Side-chain changes in a nanobody designed against a Parabacteroides DUF721 protein

The target is a DUF721 domain-containing protein from Parabacteroides, or possibly one domain of it: MRRTNVQPIGEILRDFFEDNPEIYEKIMEVRIERTWPKILGPMAQQYTSLMYVRDRILYVYMKSAVLRTELLYCKDKLRDSINKELGSGYLFDLVIR

The starting binder is a 116-residue nanobody (VHH): QVQLVESGGGLVRTGGSLRLSCAASGSGSRIIVAKWYRQAPGLQREWIATINSDGSANYASSVEGRFTGSRENEETVYLYLNNLEPEDTAVYYCEVALRGSYESYWGQGTQVTVSS

Predicted starting complex, target first:
């Protein structure tokens, strides 16, 4: 007989993240950090000095003014590409400094 | 169903001030982050301000020192436009991220016209 009050692990994780949004934010930040070089290539990691997430906004600090300008022009496409890799619309905005 | 309404635009003389409002309505609407944009005729839409969840704000260099963003509450944010110049004439838009939804919401815009 199957127990109807046993939660699947996926449901437990979802409830945990709803109760702990700061932890979820940090996990998404780590996932984005691993995705960054996949989207932009190896130079992205070399020229990125700092990256963090706050309030569903990704903040990225670039060492290269040329790269910063290029990324600003495609900011919306870049955000959408990251969201596609995350499997959700998590990022609301992308700020490049 | 969530609706986002910008208001507070109008006609004002050079040097004047306006307060724009961006209000989310609907069950459980809570604004995490709001972004203000403007679009003048024939130009591309320009980001001008972001109002964060803690009430802090960031501004485009074109408006820094003149415009101030603030939060009224979790459902409403303001943009105070001071020392307005004719080049500030545009339709002003608000885009918000709401708690509990990955969708972004936009309003129809509010017209600001600054006469010389």
């Amino acid at each position: 007989m199957r127990r109807t009050n046993v939660q699947p692990i996926g449901e437990i994780l979802r409830d945990f993240f709803e109760d702990n949004p700061e932890i979820y934010e940090k996990i998404m930040e780590v996932r984005i950090e691993r995705t960054w070089p996949k989207i932009l290539g190896p130079m992205a990691q070399q020229y990125t000095s700092l990256m963090y997430v706050r309030d569903r906004i990704l903040y990225v600090y670039m060492k290269s003014a040329v790269l910063r300008t290029e990324l600003l022009y495609c900011k919306d496409k870049l955000r959408d590409s990251i969201n596609k890799e995350l499997g959700s619309g998590y990022l609301f905005d992308l700020v490049i400094r | 169903q969530v609706q986002l309404v910008e208001s507070g635009g109008g006609l004002v003389r050079t040097g004047g001030s306006l307060r724009l409002s961006c209000a989310a309505s609907g069950s459980g609407s809570r604004i995490i982050v709001a972004k203000w944009y403007r679009q003048a005729p024939g130009l591309q839409r320009e980001w001008i301000a972001t109002i964060n969840s803690d009430g802090s704000a960031n501004y485009a260099s074109s408006v820094e020192g003149r415009f101030t963003g603030s939060r009224e509450n979790e459902e409403t944010v303001y943009l105070y436009l001071n020392n307005l110049e004719p080049e500030d004439t545009a339709v002003y838009y608000c885009e918000v991220a709401l708690r509990g939804s990955y969708e972004s919401y936009w309003g129809q815009g509010t017209q600001v016209t600054v006469s010389s």

Residues are numbered sequentially along each chain, not by an antibody scheme. The site combines a hydrophobic strand surface, around target Ile57 and Phe92, with the charged residues Arg54, Asp55, Arg56 and Asp93. Initially, the binder's CDR1 covers Asp55, Ile57, Phe92 and Asp93, CDR2 meets Arg54 and Asp55, and CDR3 contacts Arg56, Phe92 and the Ser88–Tyr90 loop. All structures and binding effects described here are computed, and none is an experimental measurement. Each variant is compared with the working design, the best one up to that point.

(1) Swapping Thr50 to Tyr in CDR2 is predicted to stabilize the complex. Threonine has no persistent contact, whereas tyrosine lies against target Ile57, Asp93 and Val95 and hydrogen-bonds to Asp93. A ring with a polar tip plausibly suits this mixed hydrophobic and acidic patch. Binder Asn52 and Ser56 also engage target Arg54, and binder Leu98 gains a backbone hydrogen bond to Arg56. Tyr50 enters the working design.

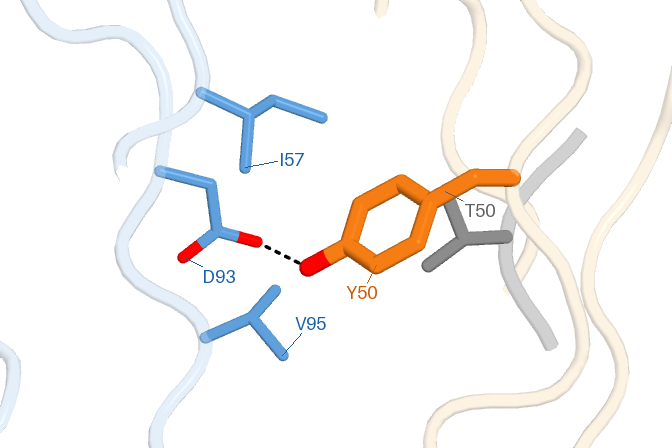
Thr50 to Tyr beside target Ile57, Asp93 and Val95, with the old side chain gray, the new one orange and the target blue. Here and below, any dashes link polar atoms that lie close in one sampled model; some don't hold up in repeat predictions, and the text doesn't count them.

(2) Arg99 to Asn in CDR3 is predicted to be neutral. Arginine only grazes target Pro21 and asparagine finds no lasting partner, so little seems to depend on this side chain here, although binder Val33 loses its contact with Asp55 and Leu98 its bond to Arg56. Arg99 stays.

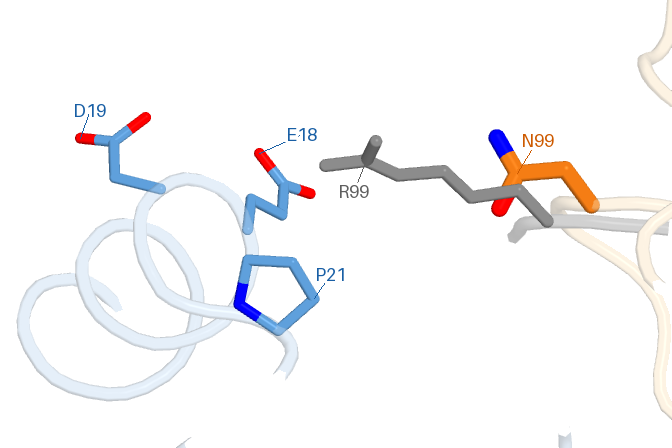
Arg99 to Asn, with target Glu18, Asp19 and Pro21.

(3) With Tyr50 to Ile in CDR2, predicted affinity decreases sharply. No reliable binding arrangement emerges. Isoleucine cannot replace the hydrogen bond to target Asp93 and is probably too short to span Ile57 and Val95, so hydrophobicity alone appears insufficient. Tyr50 is retained.

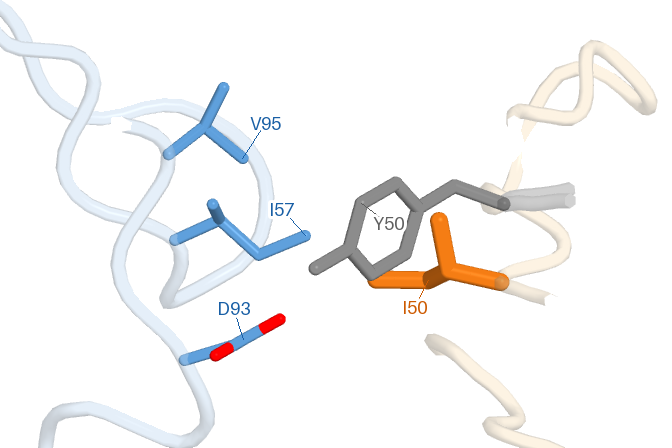
Tyr50 to Ile, with target Ile57, Asp93 and Val95.

(4) Val33 to Phe in CDR1 is predicted to be strongly deleterious. Valine nestles against target Asp55, Ile57 and Phe92, while the variant cannot be placed with confidence. The likely problem is a large ring in a space that valine already fills, and the swap is dropped.

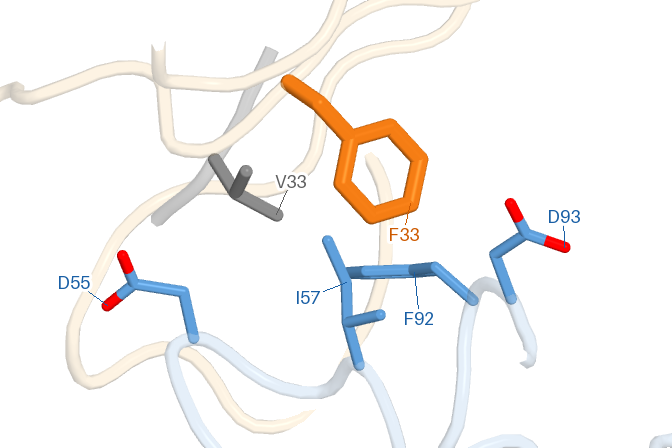
Val33 to Phe, with target Asp55, Ile57, Phe92 and Asp93.

(5) Ser53 to Tyr in CDR2 comes out far behind in the prediction. Serine hydrogen-bonds to target Asp55 through both backbone and side chain. The variant's position is uncertain, but a rigid ring may be unable to offer its hydroxyl to that nearby carboxylate. Ser53 stays.

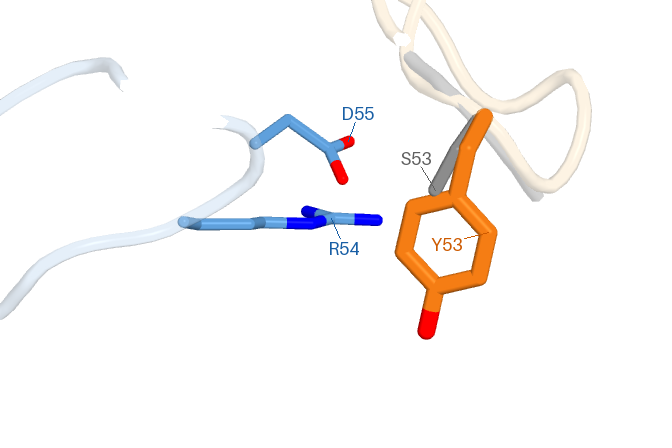
Ser53 to Tyr, laid onto the working design's pose, with target Arg54 and Asp55.

(6) Asn52 to Trp, also in CDR2, is predicted to destabilize the complex severely. Asparagine rests against target Arg54. Tryptophan can stack on arginine in principle, yet no dependable complex results, perhaps because the indole crowds this polar contact. It is not kept.

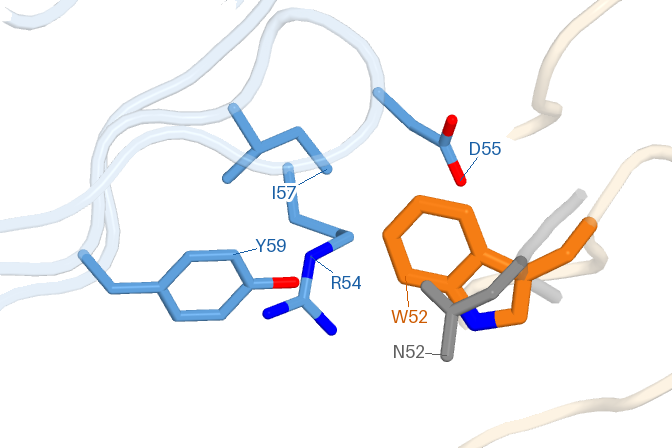
Asn52 to Trp, with target Arg54, Asp55, Ile57 and Tyr59.

(7) Combining Tyr50 to Trp with Ser53 to Asp in CDR2 produces a large decrease in predicted affinity. The binding mode is unresolved. Tryptophan lacks the hydroxyl that tyrosine offers target Asp93, and aspartate would put a negative charge beside Asp55. Either could be responsible, and both are discarded.

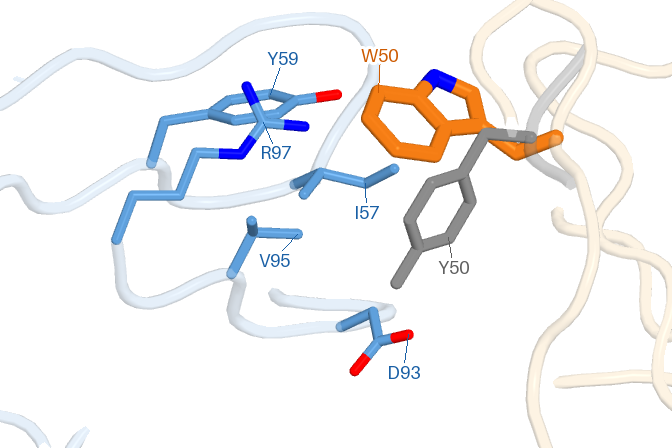
Tyr50 to Trp, laid onto the working design's pose, with target Ile57, Tyr59, Asp93, Val95 and Arg97.

(8) Leu98 to Arg in CDR3 is predicted to be deleterious. Both residues make the same backbone hydrogen bond to target Arg56, so the contacts do not explain the decline. Leu98 remains.

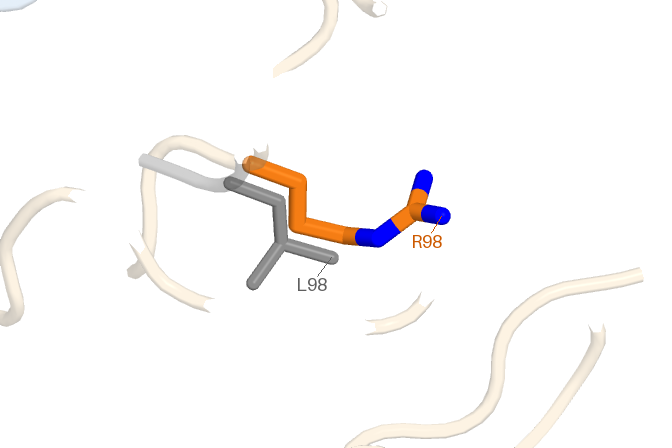
Leu98 to Arg, with no target residue near enough to be drawn.

(9) Ile32 to His in CDR1, together with Asn52 to Gln in CDR2, comes out behind in the prediction. Histidine keeps isoleucine's contact with target Asp55, adds a hydrogen bond to it and touches Arg56, while glutamine still rests on Arg54. Binder Val33, however, loses Ile57. The polar gain may not repay the lost hydrophobic packing, though neither swap is isolated. Neither is adopted.

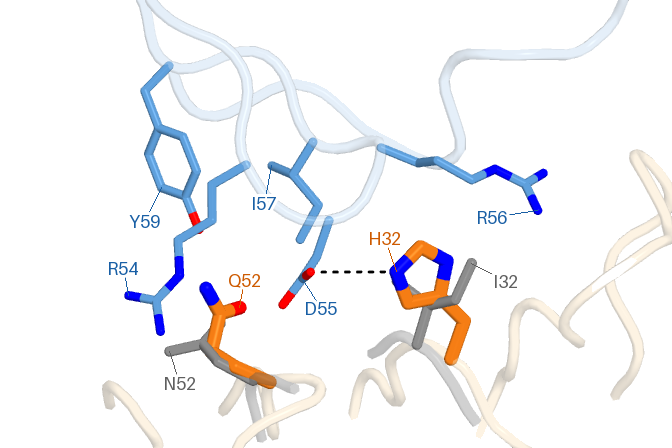
Ile32 to His and Asn52 to Gln, with target Arg54, Asp55, Arg56, Ile57 and Tyr59.

(10) Asp54 to Glu in CDR2 with Ala97 to Leu in CDR3 is predicted to destabilize the complex greatly. Aspartate forms a salt bridge with target Arg54, and alanine sits against Phe92. The variant has no trustworthy placement. Glutamate keeps the charge but lengthens its reach, and leucine adds bulk, so either might spoil a close fit. The working design is unchanged.

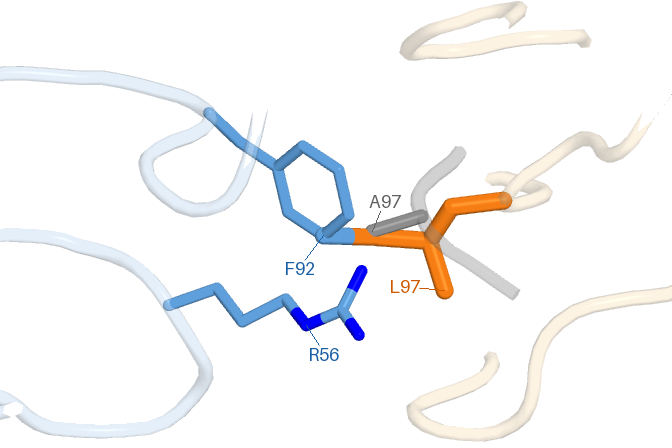
Ala97 to Leu, with target Arg56 and Phe92.

(11) For Ile32 to Thr in CDR1 plus Ser53 to Arg in CDR2, predicted affinity decreases steeply. Both original residues contact target Asp55, and the variant settles into no convincing arrangement. Threonine offers less packing surface, while arginine trades a short hydrogen-bond donor for a long cation. Their effects cannot be separated here, and the pair is set aside.

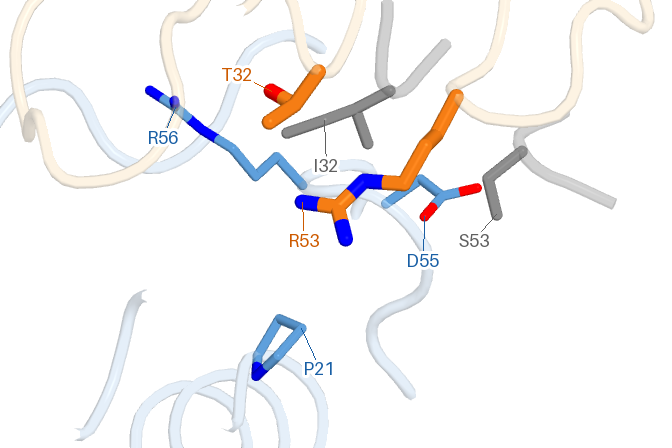
Ile32 to Thr and Ser53 to Arg, with target Pro21, Asp55 and Arg56.

(12) Lys35 to Ala, at the end of CDR1, is predicted to be highly deleterious. Lysine lies along target Phe92 and forms a salt bridge with Asp93, despite the like charge of target Lys75 nearby. With alanine the complex is poorly defined, suggesting that these attractions outweigh the repulsion. Lys35 is kept.

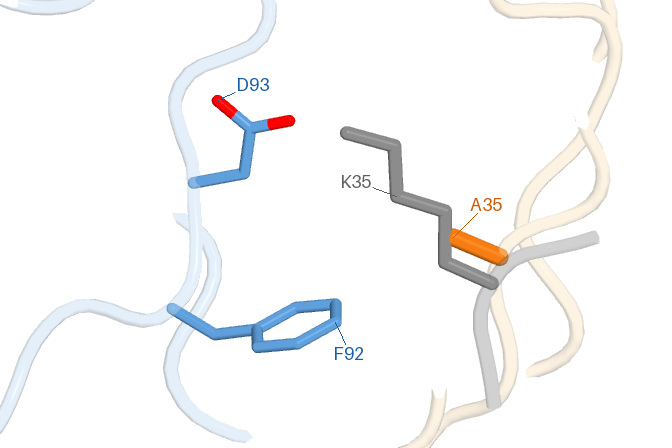
Lys35 to Ala, with target Phe92 and Asp93.

(13) Asp54 to Ala in CDR2 and Arg99 to Gln in CDR3 together fall far behind in the prediction. The salt bridge to target Arg54 and the glancing contact with Pro21 disappear. Binder Asn52 also leaves Arg54, Val33 leaves Asp55, and Ser53 loses its backbone bond to Asp55. Since an amide at position 99 was tolerated in variant 2, the missing aspartate is the likelier cause. Both swaps are rejected.

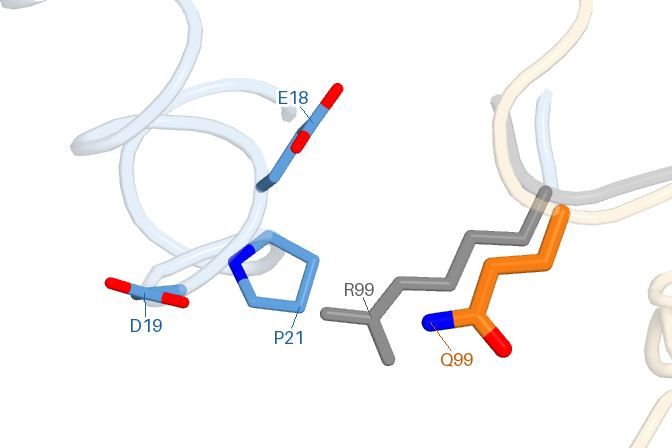
Arg99 to Gln, with target Glu18, Asp19 and Pro21.

(14) Asp54 to Gly in CDR2 with Ser104 to Gly in CDR3 is predicted to destabilize the complex markedly. No credible binding mode remains. The swaps remove the side chains that meet target Arg54 and Phe92, respectively, and glycines may also loosen both loops. Neither can be blamed alone, and neither is retained.

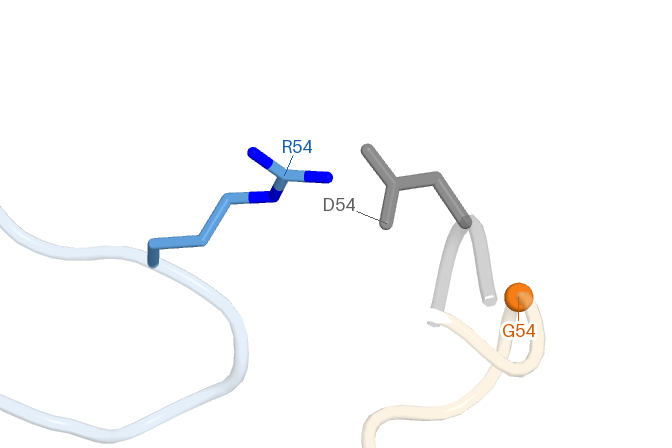
Asp54 to Gly, with target Arg54.

(15) Ala97 to Ile in CDR3 brings a large decrease in predicted affinity. Alanine's methyl group meets target Phe92, whereas the variant cannot be positioned reliably. Taken with the leucine in variant 10, this suggests there is little room above the ring. Ala97 stays.

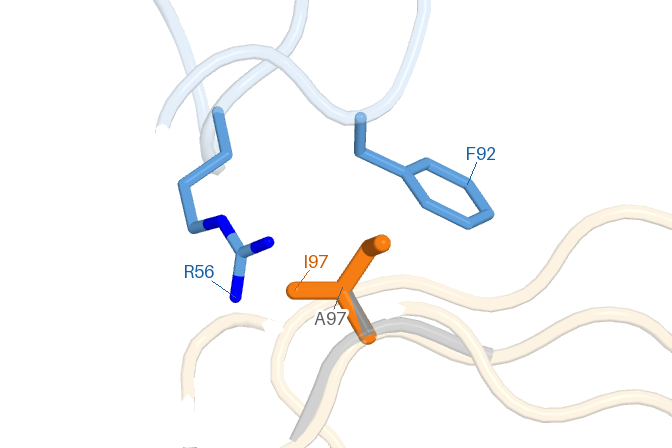
Ala97 to Ile, laid onto the working design's pose, with target Arg56 and Phe92.

(16) Asn58 to Ser in CDR2 is predicted to be beneficial. Asparagine only brushes target Tyr59 and Arg97, and serine has no persistent contact, so the contacts offer no clear explanation for the gain. Ser58 joins Tyr50 in the working design.

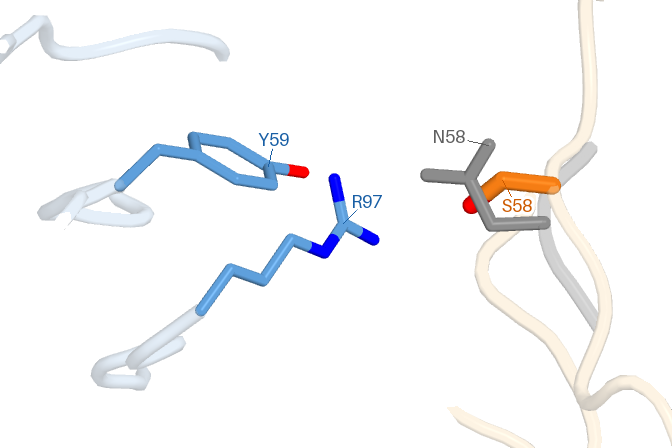
Asn58 to Ser, with target Tyr59 and Arg97.

(17) With Gly28 to Ile in CDR1 and Ser53 to Arg in CDR2, predicted affinity increases. Position 28 has no steady target contact before or after. Arg53 preserves the backbone bond to target Asp55, replaces serine's side-chain hydrogen bond with a salt bridge, and lies against Pro21. Binder Arg99 now packs and pairs with Glu18, while Leu98 loses its bond to Arg56. Charge complementarity is a plausible reason, but Ile28 may contribute indirectly, and Arg53 fared badly in variant 11, which had Thr32 and lacked Ile28 and Ser58. Both swaps are carried forward.

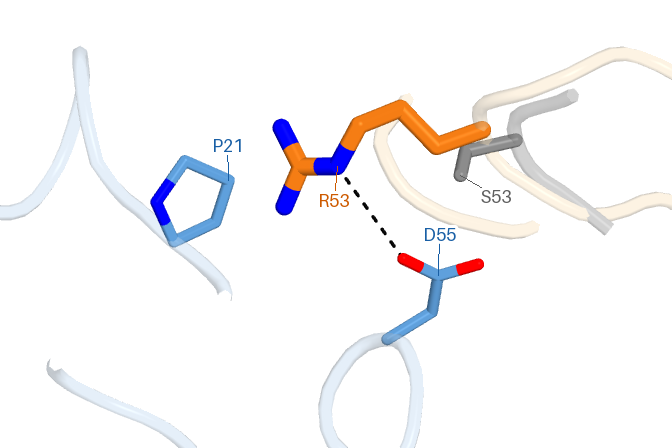
Ser53 to Arg, with target Pro21 and Asp55.

(18) Asp54 to Asn in CDR2 is predicted to destabilize the complex. The salt bridge with target Arg54 becomes a hydrogen bond. Because the two side chains are nearly the same shape, the loss probably reflects the missing charge. Asp54 is retained.

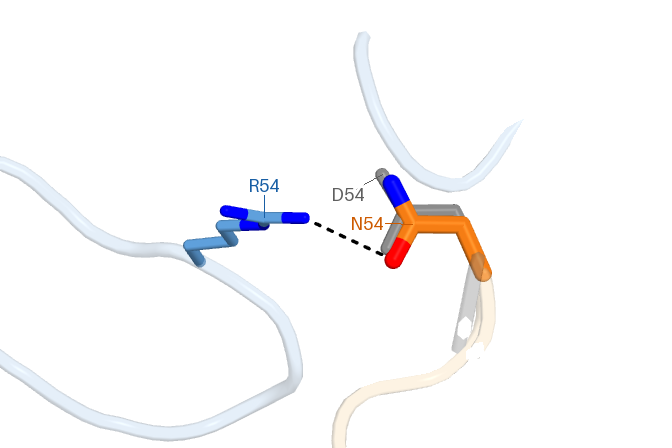
Asp54 to Asn, with target Arg54.

The best design overall is variant 17, carrying Ile28, Tyr50, Arg53 and Ser58. It comes out far ahead of the start in the prediction, with a moderately confident interface. Its sequence is: QVQLVESGGGLVRTGGSLRLSCAASGSISRIIVAKWYRQAPGLQREWIAYINRDGSASYASSVEGRFTGSRENEETVYLYLNNLEPEDTAVYYCEVALRGSYESYWGQGTQVTVSS

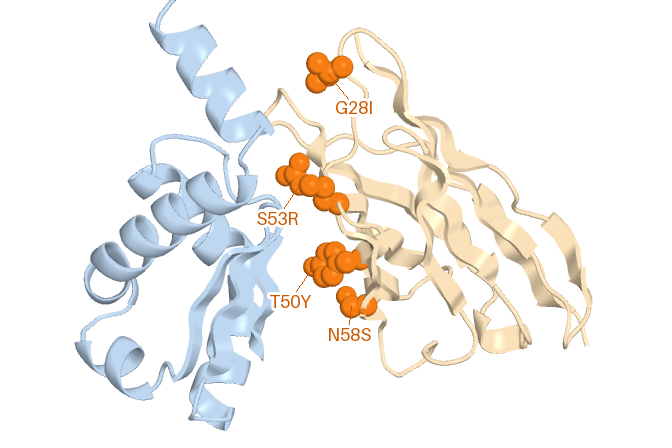
The whole final complex, with the target pale blue, the binder pale orange and side chains that differ from the start as orange spheres.

For this target, the predictions favor a close hydrophobic fit bordered by complementary charges. Target Phe92 is covered by binder Val33, Lys35, Glu95, Ala97 and Ser104, with compact side chains preferred at 33 and 97. Target Asp93 is best served by Lys35 and Tyr50, whose ring also covers Ile57 and Val95. Target Arg54 favors a short acid at binder position 54, supported by Asn52 and Ser56. Target Asp55 is packed by Ile32 and accepts serine or, in the final context, arginine at 53. In CDR3, Ser101 and Tyr102 bond to Arg56 through backbone contacts, Tyr102 also meets Tyr24 and the Ser88–Tyr90 loop, and Arg99 pairs with Glu18 and Asp19, although that pairing's value is untested. Serine is preferred to asparagine at 58 for unclear reasons. The predictions argue against added bulk at 33, 52 or 97, isoleucine at 50, tyrosine at 53, arginine at 98, and removing the charge of Lys35 or Asp54.